Biochemist: This site on a PqqD family protein from Campylobacterota mixes acidic, basic and greasy side chains across mostly helical surface. How does a nanobody cover the greasy ones without burying a charge unpartnered?

The target is: MLLNEMIIDENNMAFIPSLGTSYQLNKTAREIIDLLKQGKTKDEIVKIITDETGANWRDVYIDVEDFFQKLKVYGLIQ

The starting nanobody, numbered sequentially rather than by an antibody scheme, is: QVQLVESGGGLVQTGGSLRLSCAASGRTFDISATGWFRQAPGKEREFVSSIFRPSGRTFYANSVKGRFTISRDNAKNTVYLQMNSLKAEDTAVYYCAADRFLGISVTEESDYAYWGQGTQVTVSS

Here is the predicted structure of the unmutated complex.
């Protein structure tokens, strides 16, 4: 997965060496990517965000699923 | 990449209403959240309201809860801010902002990568 090679600096600028592309991440997008790099599953990430925000878990699931779809479109995950 | 254009600002009397629009163009697939911020003269820009595009869940600053309503029309790539019961302290330039990656927080300026040029809202007594 190209996500594994992603390098994120202290300003949340993400760089993918093999593609030569960069992405400006917001703080919380960085947190989801960090959790993915730690081996957390989608379901675990949804639970973590739900617990942290107190939001409805189904709404969090929809938002996280959308994020995963974007990662797939960018070729960062399968 | 993503361009945001605000509209709907203007002059309105205290107690009146305005509806702001934020139209997105370009790579709009990327947008996960849209927010409204405002900056009054001599003050720092402050959070007003935000919405997640996929789920539709919303957030409001305490100063606008019950008076402002954010909504989305994903087919038009447009987000709206309905502002009711306007007060003099609502006078500001209103900025639309968007981000292409989902986050846990959507209430801070640092959560947003794309910004419009702003639309003036003036509330007169």
């Amino acid at each position: 997965m190209l996500l594994n090679e992603m390098i994120i600096d202290e300003n949340n600028m993400a760089f993918i060496p093999s593609l030569g592309t960069s992405y400006q991440l917001n703080k919380t997008a960085r947190e989801i990517i960090d959790l993915l790099k730690q081996g957390k599953t989608k379901d675990e990430i949804v639970k973590i965000i739900t617990d942290e925000t107190g939001a409805n878990w189904r709404d969090v699931y929809i938002d996280v699923e959308d994020f995963f779809q974007k990662l797939k479109v960018y070729g960062l995950i399968q | 990449q993503v361009q945001l254009v605000e509209s709907g600002g203007g002059l309105v009397q205290t107690g009146g209403s305005l509806r702001l629009s934020c139209a997105a163009s370009g790579r709009t697939f990327d947008i996960s959240a849209t927010g409204w911020f405002r900056q009054a003269p001599g003050k720092e820009r402050e959070f007003v309201s935000s919405i997640f595009r996929p789920s539709g869940r919303t957030f409001y600053a305490n100063s606008v809860k019950g008076r402002f309503t954010i909504s989305r029309d994903n087919a038009k790539n447009t987000v709206y801010l309905q502002m009711n019961s306007l007060k003099a302290e609502d006078t500001a330039v209103y900025y639309c902002a968007a981000d292409r990656f989902l986050g846990i927080s959507v209430t801070e300026e640092s959560d947003y990568a794309y910004w419009g040029q702003g639309t003036q809202v003036t509330v007169s007594s």

Structural biologist: All structures and binding effects here are computed, not measured, and may be mistaken. Each design puts mutations into the parent sequence, the best nanobody so far.

Biochemist: In CDR1, F29 touches target K70 and V73. In CDR2, S55 hydrogen-bonds to target D63, and R57 forms a salt bridge with it. Should F29Y, S55M and R57K go into affinity maturation?

Structural biologist: No, they are predicted to undermine binding. No reliable pose emerges. Methionine lacks serine's hydroxyl, but the blame cannot be assigned to one mutation.

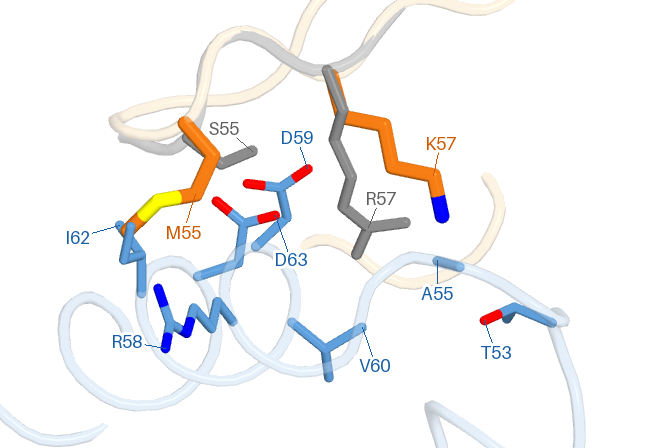
S55M and R57K overlaid near target D59, I62 and D63, with old side chains gray, new ones orange and target residues blue. In every panel, a dashed line is a polar contact in that particular model; some don't hold up in repeat predictions, and the text doesn't count them.

Biochemist: F101 in CDR3 lies against target Y23, L25, F67 and Y74. Does F101L retain less affinity than the parent sequence?

Structural biologist: Yes, less is predicted, and its placement is uncertain. Leucine may be too small to span that largely aromatic patch.

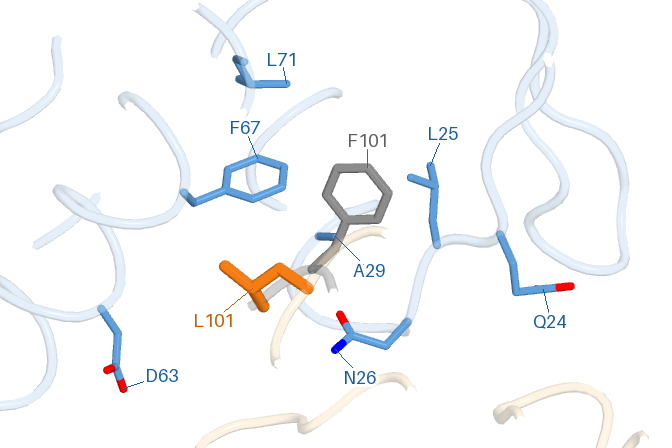
F101L beside target L25, N26 and F67.

Biochemist: D30 in CDR1 hydrogen-bonds to target Y74. Does D30R weaken or strengthen the grip?

Structural biologist: It weakens the predicted grip, leaving no dependable pose. A long, positive side chain may sit poorly near target K70.

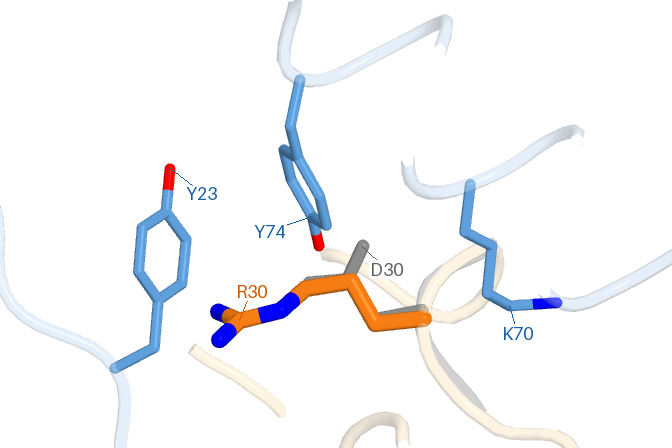
D30R overlaid near target Y23, K70 and Y74.

Biochemist: R27 in CDR1 grazes target Y74, F52 in CDR2 rests on target D63, and D99 in CDR3 hydrogen-bonds to target N26. Do R27K, F52G and D99Y raise, lower or preserve binding?

Structural biologist: They lower it in the prediction, and the docking is unresolved. Losing the aspartate or the ring could matter, but the effects are inseparable.

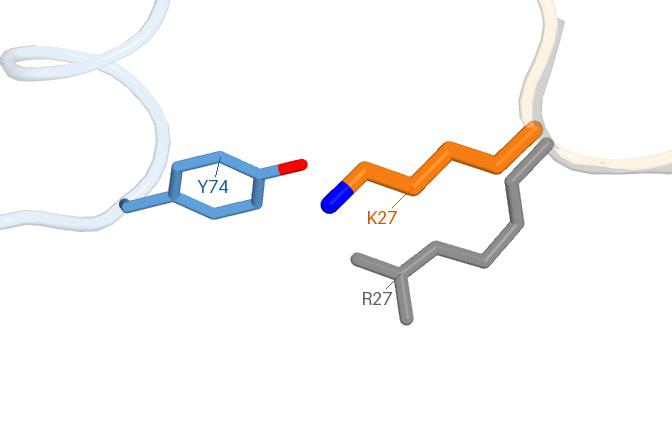
R27K overlaid near target Y74.

Biochemist: Y112 in CDR3 only brushes target N26. What would you expect from Y112I?

Structural biologist: Expect weaker binding, with no settled pose. So faint a contact does not explain that; perhaps the tyrosine supports its own loop.

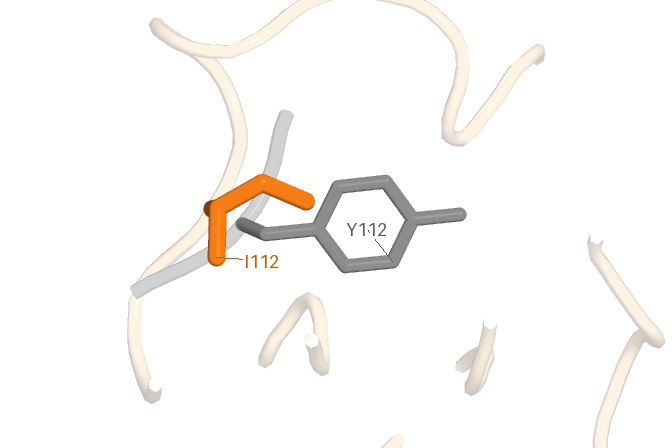
Y112I overlaid, with no target residue close enough to draw.

Biochemist: Back to D30 and its bond to target Y74. Should D30G go forward?

Structural biologist: No, it seems to undermine modelled binding, and no clear pose remains. Glycine removes the side chain and may loosen CDR1.

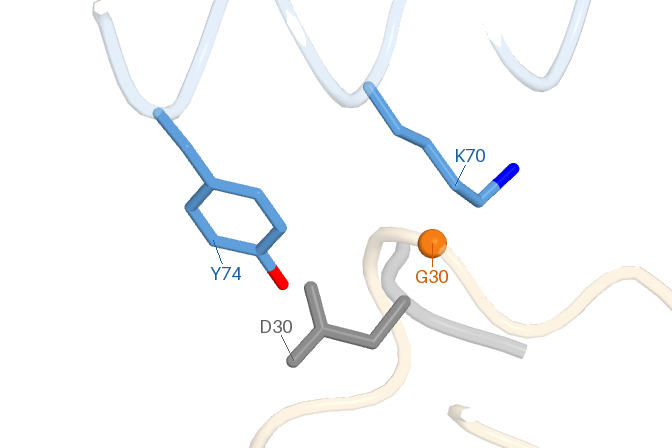
D30G overlaid near target K70 and Y74.

Biochemist: Its neighbour I31 just reaches target K70. Does I31D retain less affinity?

Structural biologist: Yes, it is predicted to retain less, with uncertain docking. Aspartate might pair with the lysine, but target D66 is also nearby and could repel it.

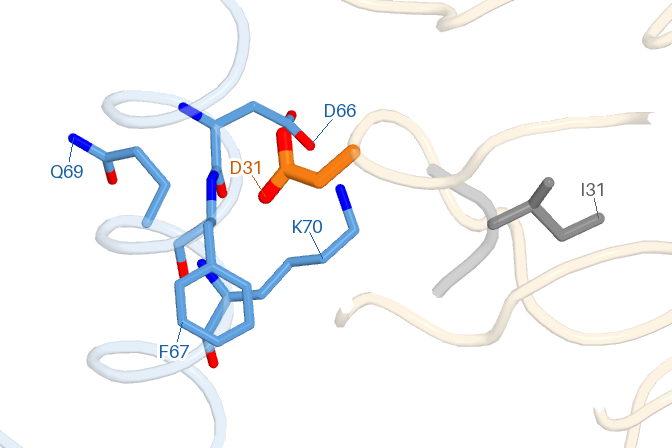
I31D overlaid near target D66, F67 and K70.

Biochemist: S55 sits against target D59 and I62 and bonds to D63 through both backbone and side chain. Does S55G loosen or tighten the grip?

Structural biologist: It loosens the computed grip, and the pose becomes unreliable. Glycine keeps the backbone, so the missing hydroxyl or added flexibility is probably responsible.

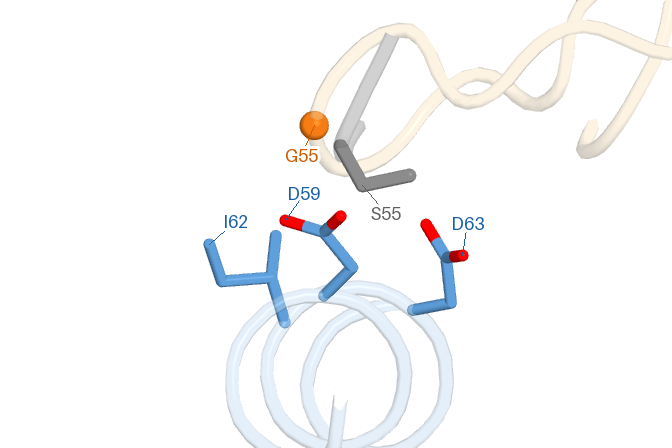
S55G overlaid near target D59, I62 and D63.

Biochemist: P54 in CDR2 leans on target I62 and D66. Does P54T raise, lower or preserve binding?

Structural biologist: It lowers predicted binding and yields no trustworthy pose. Proline's ring may both cover the isoleucine and hold the turn in shape.

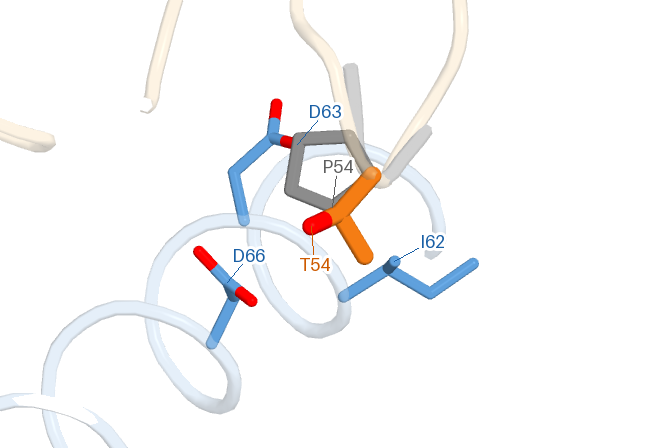
P54T overlaid near target I62, D63 and D66.

Biochemist: L102 in CDR3 touches target D63 and F67. What would you expect from L102R?

Structural biologist: Expect weaker binding, without a convincing pose. Although D63 offers an opposite charge, target I32, V64 and F67 make greasy surroundings that probably disfavor arginine.

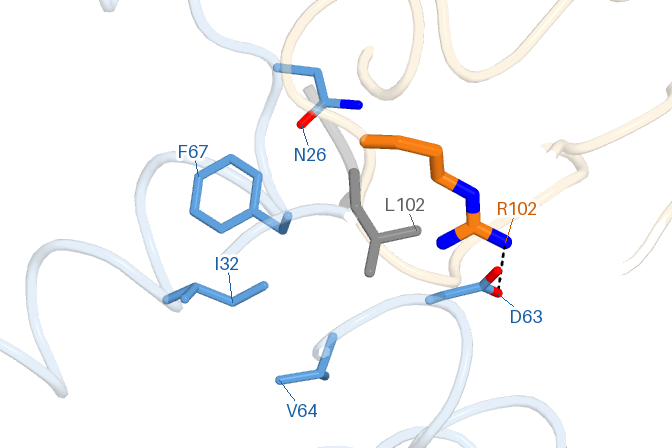
L102R beside target I32, D63, V64 and F67.

Biochemist: F52, R57 and L102 all meet target D63, the arginine through its salt bridge. Should F52T, R57M and L102I go into maturation?

Structural biologist: Yes, they are predicted to boost binding, and this design becomes the parent sequence. T52 hydrogen-bonds to target D63, while M57 lies against D59 and D63 without a salt bridge. I102 nestles among target T28, A29, I32, D63, V64 and F67, its backbone bonding to N26. The binder's F101 gains a backbone bond to target K70, and its I104 trades packing on T28 for D63. Better filling of the greasy hollow and a new partner for the acid could both help, but no mutation earns the credit alone.

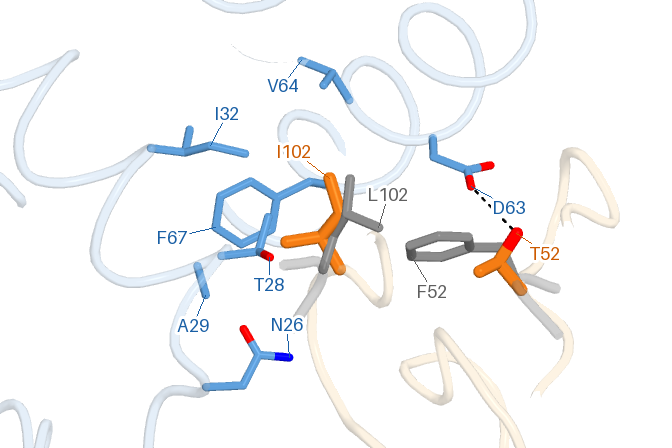
L102I and F52T beside target A29, I32, D63, V64 and F67.

Biochemist: Now T52 bonds to target D63, D99 bonds to target N26, and F101 covers the aromatic patch. Does a design with T52Y, D99K and F101S retain less affinity?

Structural biologist: Yes, far less is predicted, and no credible pose survives. Serine cannot cover the patch, and both polar contacts are altered, so any of these could contribute.

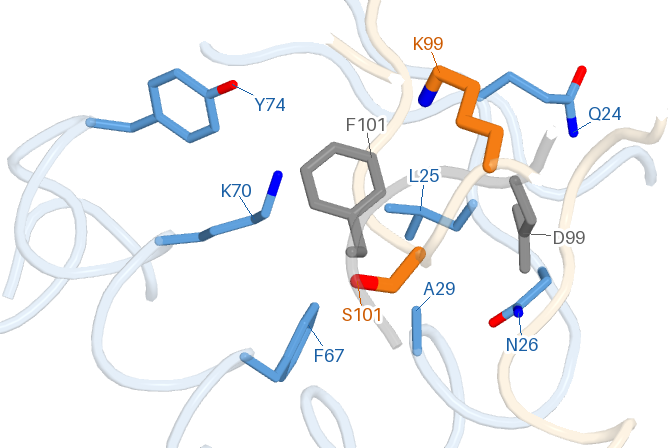
F101S and D99K beside target L25, N26, F67 and Y74.

Biochemist: Taking T52 and its bond to target D63 alone, does T52E weaken or strengthen the grip?

Structural biologist: It greatly weakens the predicted grip, leaving the docking unresolved. Replacing a hydrogen-bond donor with an acid beside another acid probably causes repulsion.

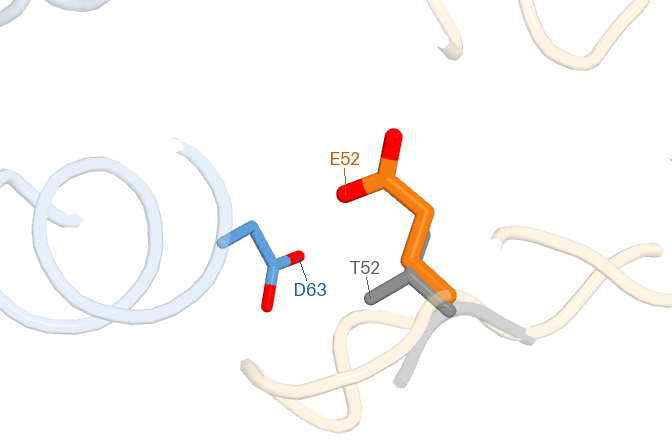
T52E overlaid near target D63.

Biochemist: I31 grazes target K70, and F101 covers the aromatic patch. I104 in CDR3 contacts target I49, T53, V60 and D63, with a backbone bond to T28. Do I31S, F101M and I104Q raise, lower or preserve binding?

Structural biologist: They lower computed binding, and the nanobody docks differently. M101 moves to target N26, T28, D63 and F67, Q104 lands on Y23 and Y74, and S31 brushes N26. Changing two hydrophobic anchors together may let CDR3 slip.

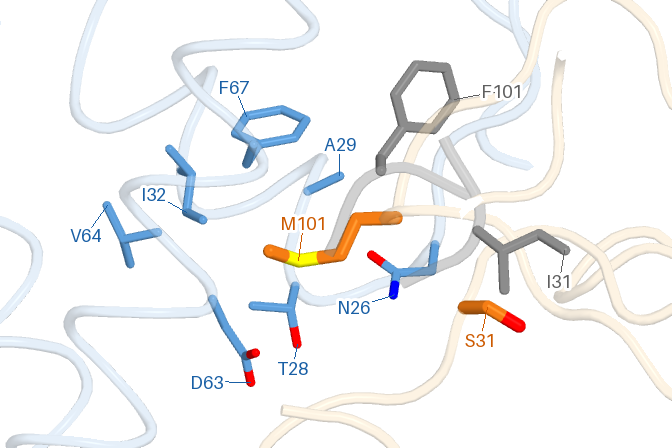
F101M and I31S beside target N26, T28, D63 and F67.

Biochemist: In this parent sequence, D30 bonds to target Y74 and also rests on K70, bonding to it through the backbone. What would you expect from D30V?

Structural biologist: Expect much stronger binding; this becomes the parent sequence. V30 only skims target K70, but the binder's S32 now hydrogen-bonds to that lysine, and its M57 gains target A55 and V60. Valine's own contacts do not explain the gain. A compact, branched residue may settle CDR1 where arginine and glycine do not, although those designs have the earlier parent.

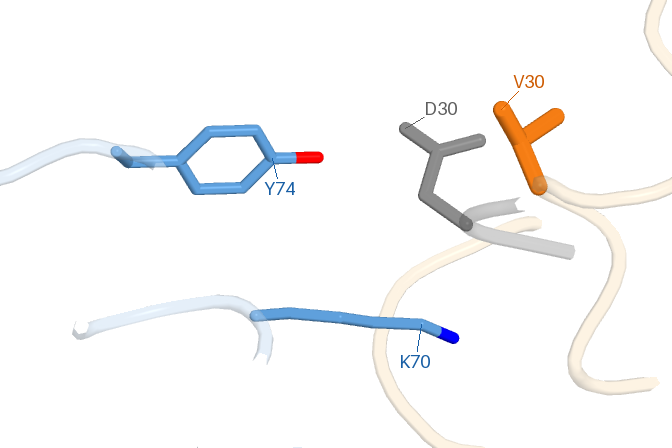
D30V beside target K70 and Y74.

Biochemist: I102 fills the hollow lined by target T28, A29, I32, D63, V64 and F67. Should I102T go forward?

Structural biologist: No, it is predicted to undermine binding severely. T102 keeps the backbone bond to target N26 but loses I32, D63 and V64, while the binder's I104 regains packing on T28. Threonine is branched too, but probably too short and polar for the hollow.

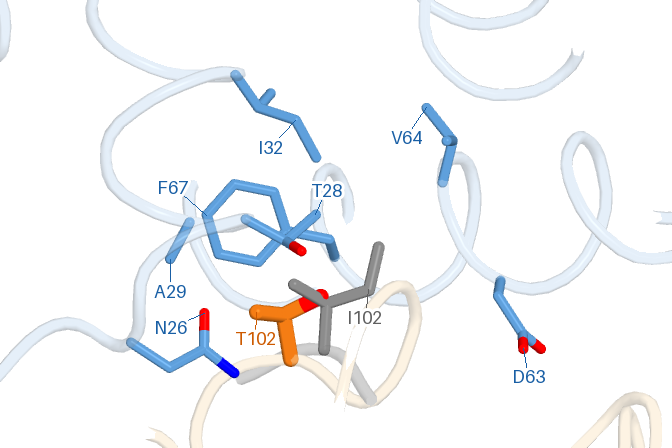
I102T beside target N26, I32, V64 and F67.

Biochemist: R53 in CDR2 skims target D63 and D66, S55 bonds to D63, and T107 in CDR3 brushes target K27. Does a design with R53K, S55R and T107K retain less affinity?

Structural biologist: Yes, much less in the prediction, with no reliable pose. Arginine may crowd the serine's position, and K107 could repel target K27, but neither effect is isolated.

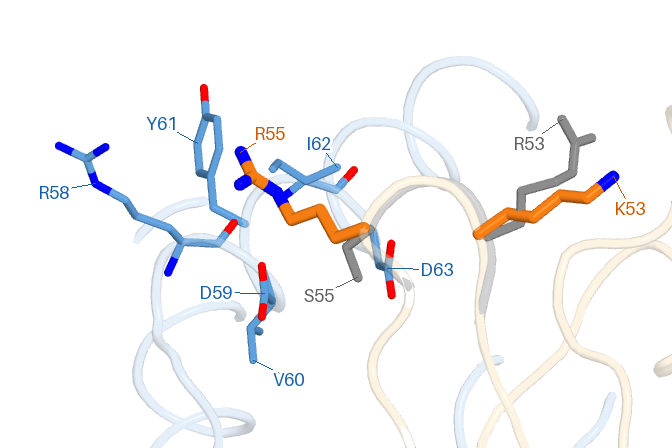
S55R and R53K overlaid near target D59, I62 and D63.

Biochemist: I104 now touches target I49, V60 and D63, keeping its backbone bond to T28. Does I104T loosen or tighten the grip?

Structural biologist: It loosens the modelled grip sharply. The pose changes, putting T104 against target Y23 and Y74. Glutamine ends up there too in its combined design, which suggests that a nonpolar residue here keeps CDR3 in register.

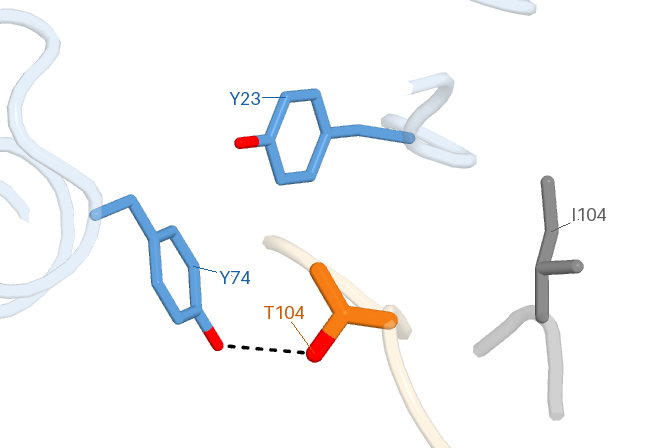
I104T beside target Y23 and Y74, with the parent binder overlaid.

Biochemist: M57 lies across target A55, D59 and V60. Does M57W raise, lower or preserve binding?

Structural biologist: It lowers predicted binding greatly. The nanobody adopts another pose, with W57 on target M13. A broad, rigid ring probably cannot fit where flexible methionine does.

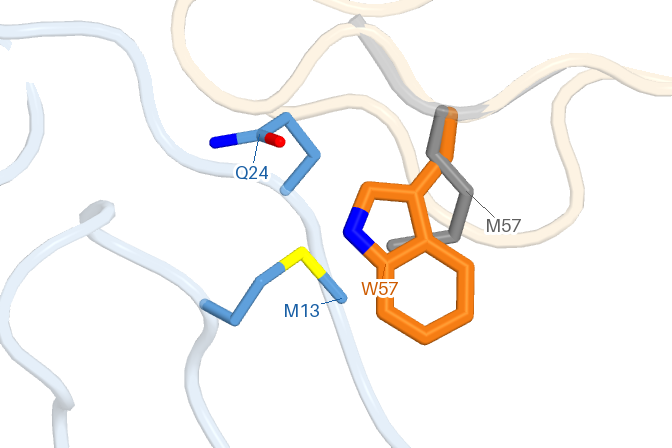
M57W near target M13 and Q24, with the parent binder overlaid.

Biochemist: Which design is best overall?

Structural biologist: The one carrying D30V, F52T, R57M and L102I, which has a confidently modelled interface and is predicted to bind far better than the start.

Its sequence is: QVQLVESGGGLVQTGGSLRLSCAASGRTFVISATGWFRQAPGKEREFVSSITRPSGMTFYANSVKGRFTISRDNAKNTVYLQMNSLKAEDTAVYYCAADRFIGISVTEESDYAYWGQGTQVTVSS

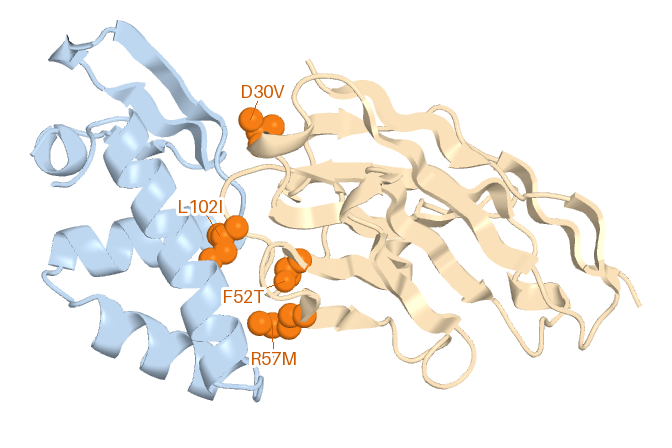
The final complex, with the target pale blue, the binder pale orange and side chains that differ from the start as orange spheres.

Biochemist: So what does this target want from a binder?

Structural biologist: The predictions favor hydrophobic anchors in CDR3: aromatic F101 on target Y23, L25, F67 and Y74, I102 in the hollow by I32 and V64, and I104 against I49 and V60. Backbone bonds to target N26, K27 and T28 accompany them, as does the bond from the binder's D99 to N26.

In CDR2, they favor small hydroxyl side chains at 52 and 55 bonding to target D63, proline at 54 against I62, and flexible methionine at 57. In CDR1, they favor valine at 30, with S32 bonding to target K70.

They disfavor smaller or polar anchors, arginine at 102, an acid at 31 or 52, tryptophan at 57, and glycine at 30 or 55. Even positions with faint contacts, such as binder 30 and 112, can change predicted binding.